# Mutating a minibinder against a bacterial peptidoglycan-binding protein

The target is a bacterial peptidoglycan-binding protein.

Target sequence: MKKLATILTMSCICLFGSLQTHASTTHKVKTGETYYKIASTYGVSVHELMNSNGASSTLIYPGQSIKIPSTITSSEKDLVARLVEAEAKGESYAGKVAVATVILNRVDSSLFPNTITGVIYQNKQFTPVQNGKINESASADSKRAVSEALAYRGQGSGSLYFYNPDKTTNRWLRSKQVTVVIGNHVFAK

Starting binder: MTKEERKMFDKNLKYMLRHVRIHVKKQGDSPELTIEYLIEFYDLTEEMQKEFRKAAKEVVKEINQ

Here is the predicted structure of the unmutated complex.
Amino acid sequence: MKKLATILTMSCICLFGSLQTHASTTHKVKTGETYYKIASTYGVSVHELMNSNGASSTLIYPGQSIKIPSTITSSEKDLVARLVEAEAKGESYAGKVAVATVILNRVDSSLFPNTITGVIYQNKQFTPVQNGKINESASADSKRAVSEALAYRGQGSGSLYFYNPDKTTNRWLRSKQVTVVIGNHVFAK
Amino acid sequence: MTKEERKMFDKNLKYMLRHVRIHVKKQGDSPELTIEYLIEFYDLTEEMQKEFRKAAKEVVKEINQ
Repeated sequence: MKKLATILTMSCICLFGSLQTHASTTHKVKTGETYYKIASTYGVSVHELMNSNGASSTLIYPGQSIKIPSTITSSEKDLVARLVEAEAKGESYAGKVAVATVILNRVDSSLFPNTITGVIYQNKQFTPVQNGKINESASADSKRAVSEALAYRGQGSGSLYFYNPDKTTNRWLRSKQVTVVIGNHVFAK
Repeated sequence: MTKEERKMFDKNLKYMLRHVRIHVKKQGDSPELTIEYLIEFYDLTEEMQKEFRKAAKEVVKEINQ
């Protein structure tokens, strides 16, 4: 029991060390690219991408070199993608993006833990954590959805909750302001 | 409750009480519905529910003052 906790602590330390060693990647702009398309490709916030390059407008030109900020590790992206895969299996791509968006909004809110690991593992809030499906690999669609959610981070309607109204009777949750309905799921704040 | 359950509950309790304060005070939500949602959301045991309800009622009293 205590040995497992020690191992987990060492793993967390290694993750923080990886953050210290990453360097800015440089991307040469291709014809037809925008800050948004580049942000989505790399899974970074459009606002941080523009800020890192001193951009005052959305104009970029082919051949221009763009610094790509690194604000989330590949390990964290993968964890969100695996959660999205398990939670939104069978949902549309928009549903996958919306689930990823809720996770990121929670990290950015004082109502929830301020780390991706903290949000995803909070008190068995997600069935895939409890049943081990969180350990299964994510599809390309789920990975792509996470990158898109990261590109729009901080820009949407601020959804903090989602539920299937056919499966919940919680009146407080149903009373929250609906932000979007996608398939069988209501997203709310 | 076990030692591990106590640690997890104490950590989550601060977020639950912050939910109560923000949703009741700033959004005008029903205190009763907010409390019941959080009990379901965090899957609280009967023992945890008793402790949470007591703490949440104190937060609601503070809001109403």

All structures and binding outcomes here are computed predictions rather than measurements.

## Design 1

Q: Would His19→Tyr, in binder helix 1, hurt how this binder sticks to the target? The starting binder has no reliable pose, so its contacts are unknown.

A: Yes, it's predicted to hurt. The mutant also lacks a reliable pose, leaving the cause unclear. The starting binder remains the parent, the best design so far.

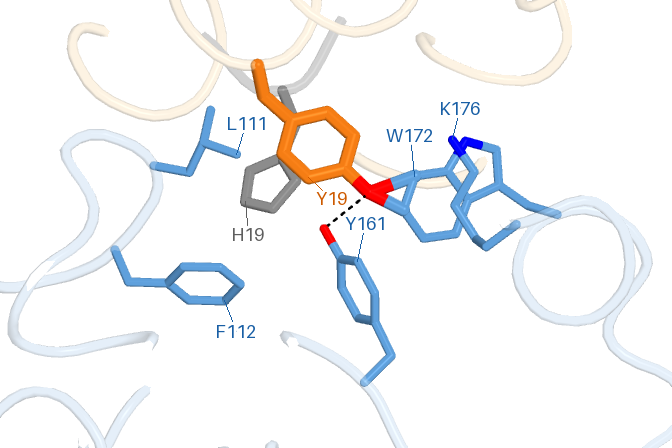
His19→Tyr, with the old side chain gray, the new one orange, and target residues including Phe112, Tyr161 and Trp172 blue. Throughout, dashed lines are the polar contacts of just the one model drawn; the text goes by what most predictions agree on, which may be fewer bonds.

## Design 2

Q: Does His23→Val, at another helix 1 position with unknown contacts, improve binding?

A: No, it makes predicted binding worse. Neither version docks convincingly, so contacts offer no explanation.

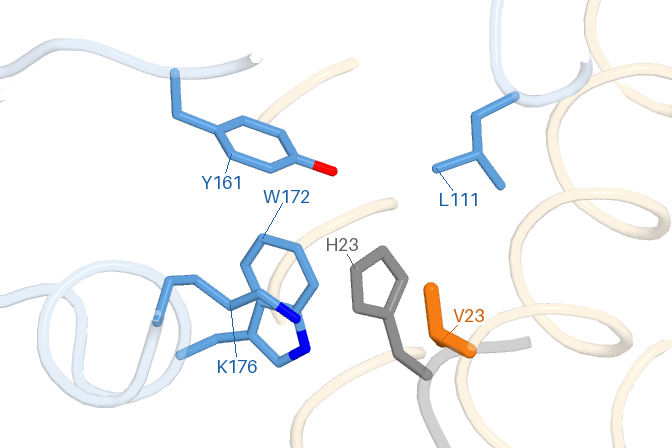
His23→Val with target Leu111, Tyr161, Trp172 and Lys176.

## Design 3

Q: Should I prioritize Tyr37→Ile when choosing binders to make? This helix 2 tyrosine has no established partners.

A: No, deprioritize it; predicted binding falls. The binder's placement stays uncertain, as does the reason.

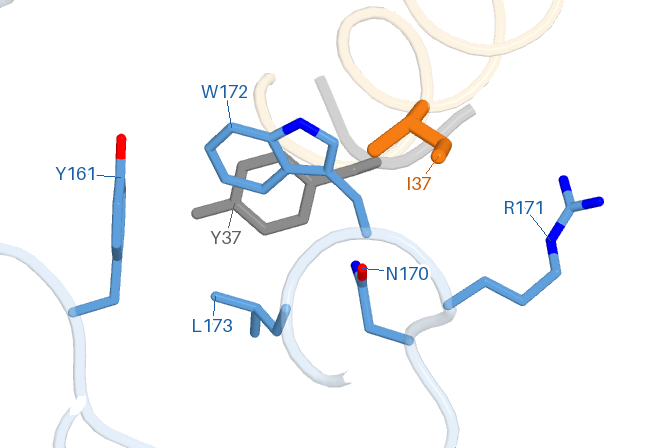
Tyr37→Ile with target Tyr161, Asn170, Trp172 and Leu173.

## Design 4

Q: Does His19→Trp in helix 1 leave binding intact? The histidine's contacts are unknown.

A: Yes, and it is predicted to improve it. The binder now adopts a definite pose, with Trp19 against target Phe112, Gln125, Tyr161 and Trp172. The broad indole probably spans this largely aromatic patch better than histidine or tyrosine. This design becomes the parent.

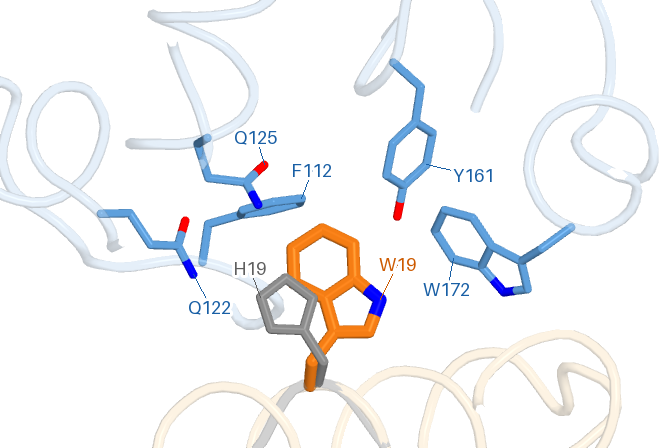
His19→Trp with target Phe112, Gln125, Tyr161 and Trp172.

## Design 5

Q: Binder Tyr37, in helix 2, now rests on target Asn170, Trp172 and Leu173. Does Tyr37→Phe undermine what the parent does well?

A: Yes, it undermines predicted binding, and the pose becomes uncertain. Only a hydroxyl is removed, and the contacts don't explain its importance in this parent.

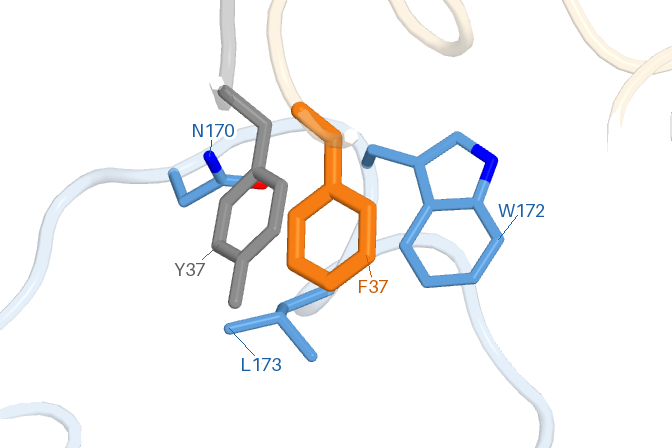
Tyr37→Phe with target Asn170, Trp172 and Leu173.

## Design 6

Q: Binder Lys26, in helix 1, lies against target Leu111. Would Lys26→Glu hurt binding?

A: Yes, it's expected to hurt, and no dependable pose remains. Lysine's long hydrocarbon stem may suit leucine better than the shorter glutamate does, though the charge reversal could also matter.

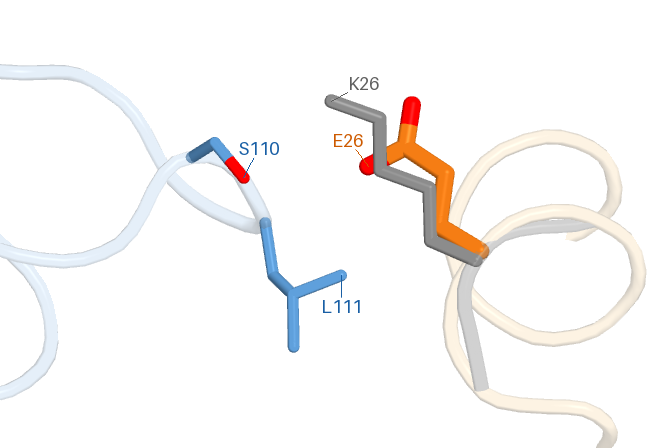
Lys26→Glu with target Ser110 and Leu111.

## Design 7

Q: Binder Ile22, in helix 1, also touches target Leu111. Does Ile22→Val improve binding?

A: No, modelled binding worsens, and docking becomes unreliable. Valine is one carbon smaller, and this particular parent may need the extra hydrophobic bulk.

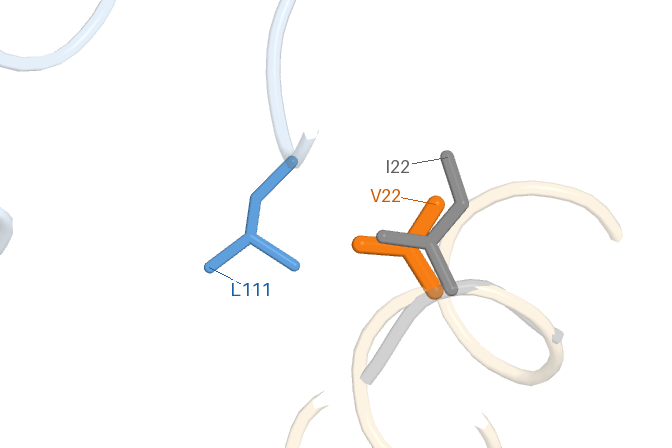
Ile22→Val with target Leu111.

## Design 8

Q: Binder Trp19, in helix 1, contacts target Phe112, Gln125, Tyr161 and Trp172. Should I prioritize Trp19→Met?

A: No, deprioritize it; computed binding falls. The binder loses its defined placement, suggesting that this parent relies on the large ring as an anchor. Design 4 remains the parent.

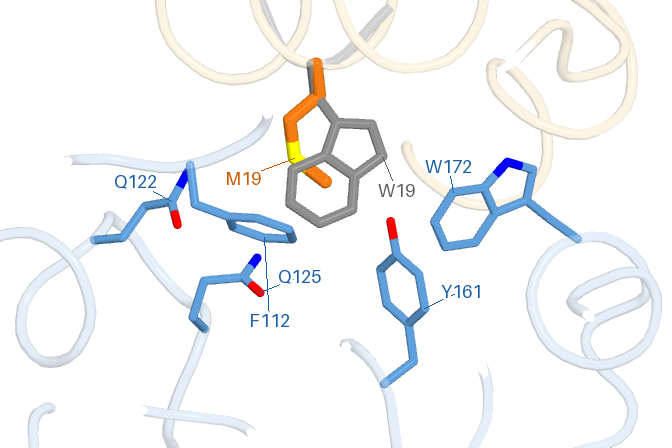
Trp19→Met with target Phe112, Gln125, Tyr161 and Trp172.

## Design 9

Q: Do Trp19→Met, Thr34→Val and Tyr37→Phe together leave binding intact? Binder Trp19 covers the aromatic patch. In helix 2, Thr34 hydrogen-bonds to target Trp172, and Tyr37 touches target Asn170, Trp172 and Leu173.

A: Yes, and predicted binding improves greatly, making this the parent. Met19 meets target Leu111 and Phe112, Val34 rests on target Trp172, and Phe37 adds target Tyr161 to the tyrosine's partners. Binder Tyr15 gains target Phe112 and Pro113, and binder Phe41 also reaches Phe112, while binder His23 loses its hydrogen bond to target Tyr161.

Two of these mutations hurt individually, so the gain probably reflects joint repacking, with Phe37 perhaps using room vacated by Trp19.

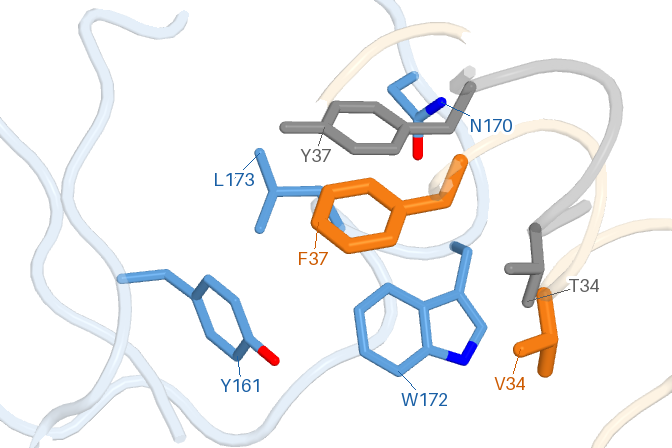
Tyr37→Phe and Thr34→Val with target Tyr161, Asn170, Trp172 and Leu173.

## Design 10

Q: Binder Glu40, in helix 2, hydrogen-bonds to target Asn170. Does Glu40→Asp undermine the parent's grip?

A: Yes, it is predicted to loosen it. Asp40 makes no lasting contact with the target. It keeps the charge but is probably too short to reach the asparagine.

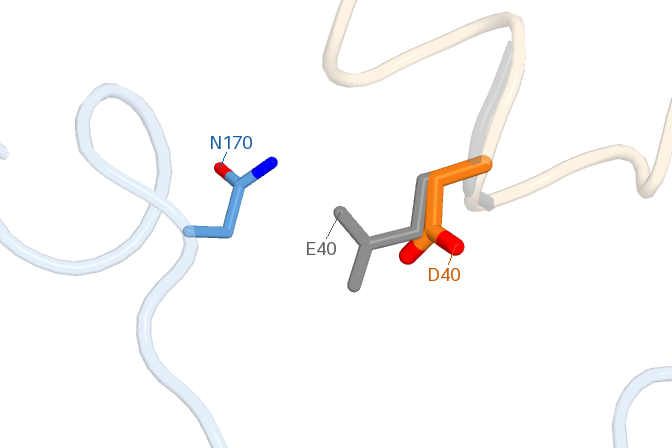
Glu40→Asp with target Asn170.

## Design 11

Q: Would Tyr15→Phe with Phe37→Tyr hurt binding? In helix 1, Tyr15 touches target Leu111, Phe112 and Pro113; in helix 2, Phe37 touches target Tyr161, Asn170, Trp172 and Leu173.

A: Yes, the pair is predicted to hurt badly, leaving no credible pose. A hydroxyl at 37 may fit the repacked interface poorly, or the one at 15 may be needed; their effects cannot be separated.

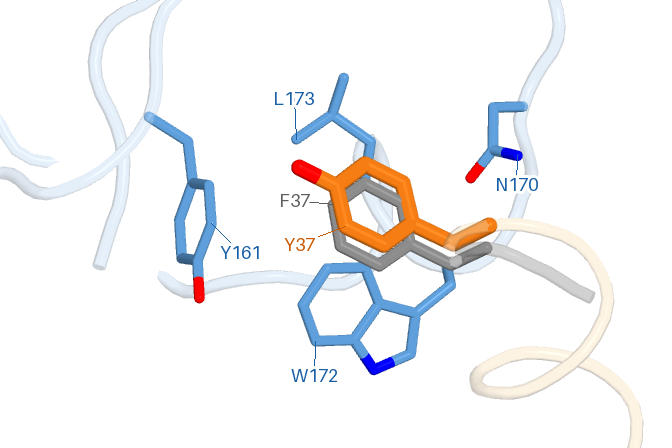
Phe37→Tyr with target Tyr161, Asn170, Trp172 and Leu173.

## Design 12

Q: Binder Gln27, in helix 1, hydrogen-bonds to target Lys176. Does Gln27→Trp improve binding?

A: No, predicted binding is far worse, and the pose is unresolved. Tryptophan cannot accept the lysine's hydrogen bond as glutamine does, and its bulk may crowd the site. Design 9 remains the parent.

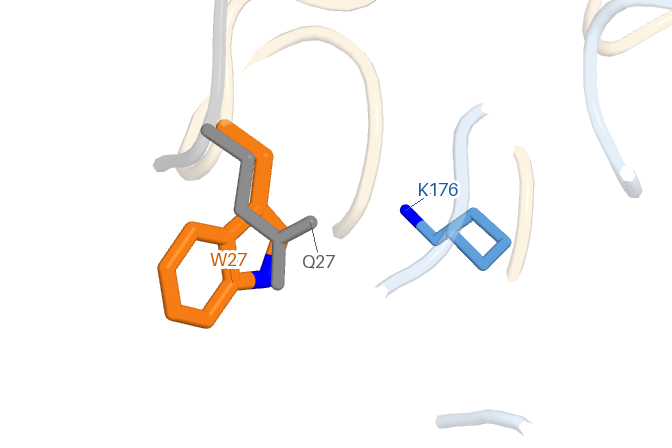
Gln27→Trp with target Lys176.

## Design 13

Q: Should I prioritize His23→Ala with Arg53→Phe? In helix 1, His23 leans on target Trp172; in helix 3, Arg53 has no consistent target partner.

A: Yes, prioritize the pair; predicted binding rises, and both mutations carry forward. Ala23 still touches target Trp172, which binder Met19 now reaches too, while Phe53 stays unengaged. Alanine may make room around the indole, but an indirect contribution from Phe53 cannot be excluded.

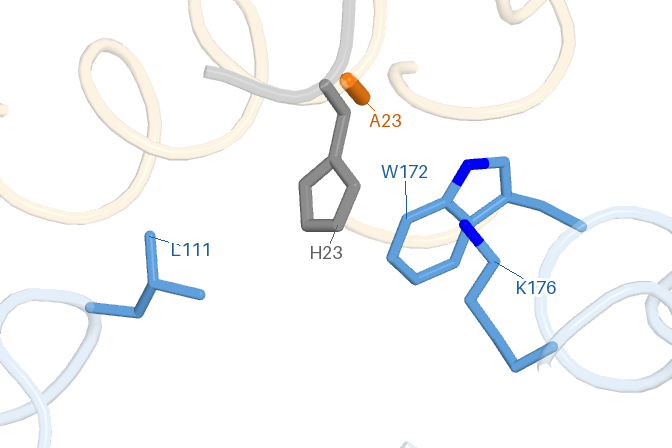
His23→Ala with target Leu111, Trp172 and Lys176.

## Design 14

Q: Do Tyr15→Arg and Leu33→Tyr leave binding intact? In helix 1, Tyr15 covers target Leu111, Phe112 and Pro113; in helix 2, Leu33 meets target Arg171 and Trp172.

A: No, they severely impair modelled binding, and no trustworthy pose emerges. Arginine may suit the nonpolar loop poorly, or tyrosine may be too bulky at 33. Either or both could be responsible.

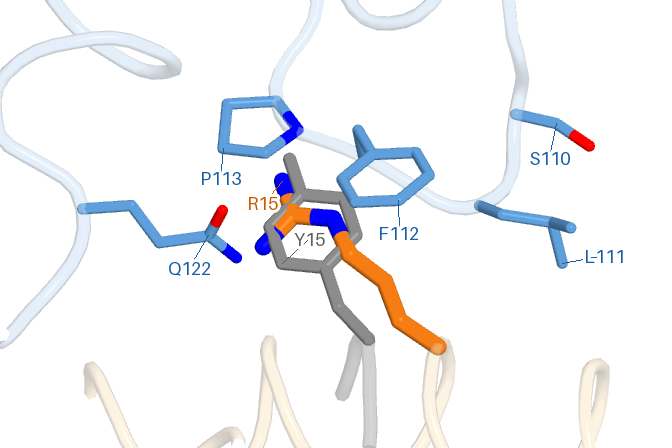
Tyr15→Arg with target Leu111, Phe112 and Pro113.

## Design 15

Q: Binder Val34, in helix 2, sits against target Trp172. Does the reversion Val34→Thr undermine the parent's strengths?

A: Yes, predicted binding weakens, although Thr34 regains its hydrogen bond to that tryptophan. The side chains are similar in shape, so nonpolar contact appears more valuable here than a polar bond, perhaps because burying a hydroxyl is costly. The parent keeps valine.

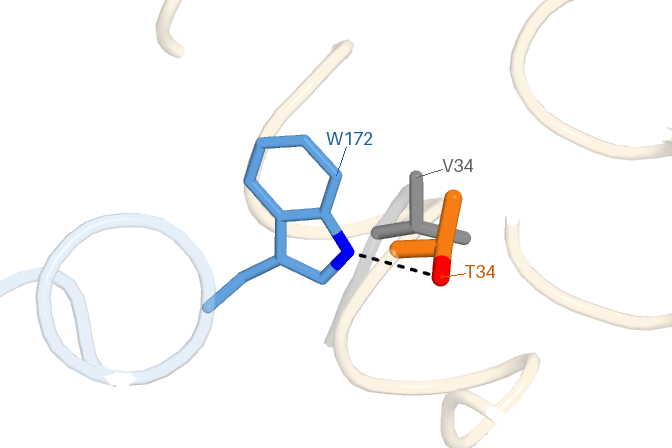
Val34→Thr with target Trp172.

## Design 16

Q: Binder Ile22, in helix 1, still touches target Leu111. Would Ile22→Val hurt the present parent, design 13?

A: No, it's actually predicted to help, and this becomes the parent. Val22 keeps the same partner, so contacts alone don't explain the contrast with design 7. The intervening mutations, including those at nearby positions 19 and 23, may seat the helix so that a smaller residue fits better.

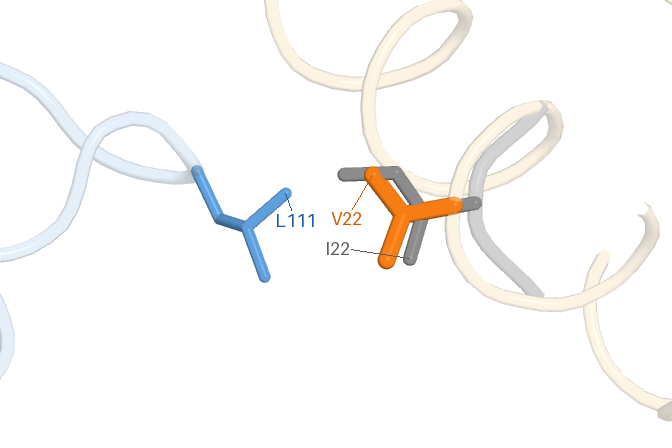
Ile22→Val with target Leu111.

## Design 17

Q: Binder Phe41, in helix 2, nestles against target Arg106, Phe112 and Gln125. Does Phe41→Arg improve binding?

A: No, it makes predicted binding much worse. Arg41 touches and hydrogen-bonds to target Gln125, but loses target Phe112 and brings positive charge near target Arg106. Binder Phe37 also loses target Tyr161. Repulsion and lost aromatic packing probably outweigh the new bonding.

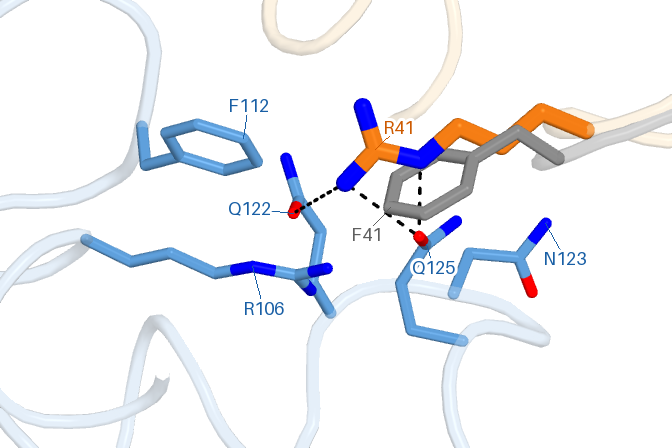
Phe41→Arg with target Arg106, Phe112 and Gln125.

## What this target wants

Design 16 is the best overall, with far better predicted binding than the start and a confidently modelled interface. It carries His19→Met, Ile22→Val, His23→Ala, Thr34→Val, Tyr37→Phe and Arg53→Phe.

Final binder: MTKEERKMFDKNLKYMLRMVRVAVKKQGDSPELVIEFLIEFYDLTEEMQKEFFKAAKEVVKEINQ

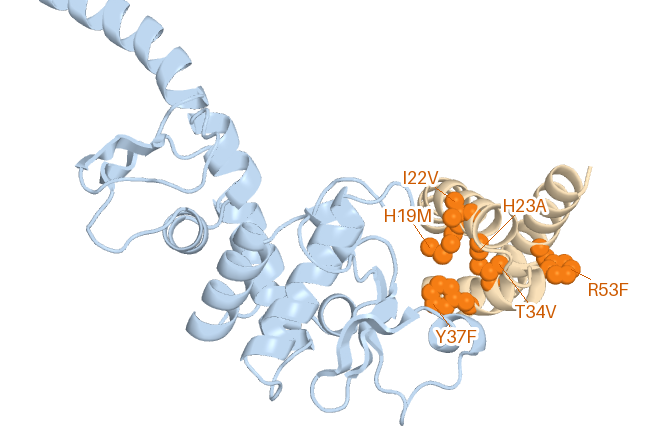
The final complex, with the target pale blue, the binder pale orange and side chains that differ from the start as orange spheres.

The predictions favor nonpolar coverage of two target patches by binder helices 1 and 2. The target's Leu111–Pro113 loop takes aromatic Tyr15 and Phe41 and compact Val22. Target Trp172 takes small Ala23, aliphatic Leu33 and Val34, and aromatic Phe37. The binder's flexible Met19 bridges both patches.

Around this core, they favor polar side chains with enough reach: Gln27 to target Lys176, and Glu40 to target Asn170. The final model also links binder Arg18 to the backbone of target Ser110, binder Asp29 to target Trp172 and Lys176, and binder Tyr42 to target Gln122, although these positions are untested.

The predictions disfavor positive charge at binder position 41, a shorter acid at 40, threonine at 34, tryptophan at 27 and, in an earlier parent, glutamate at 26. Both paired mutations that replace Tyr15 also fare poorly. Preferences at 19, 22 and 37 depend on context: the final residues each lower predicted binding when placed alone in an earlier parent, so they are favored as part of this combination.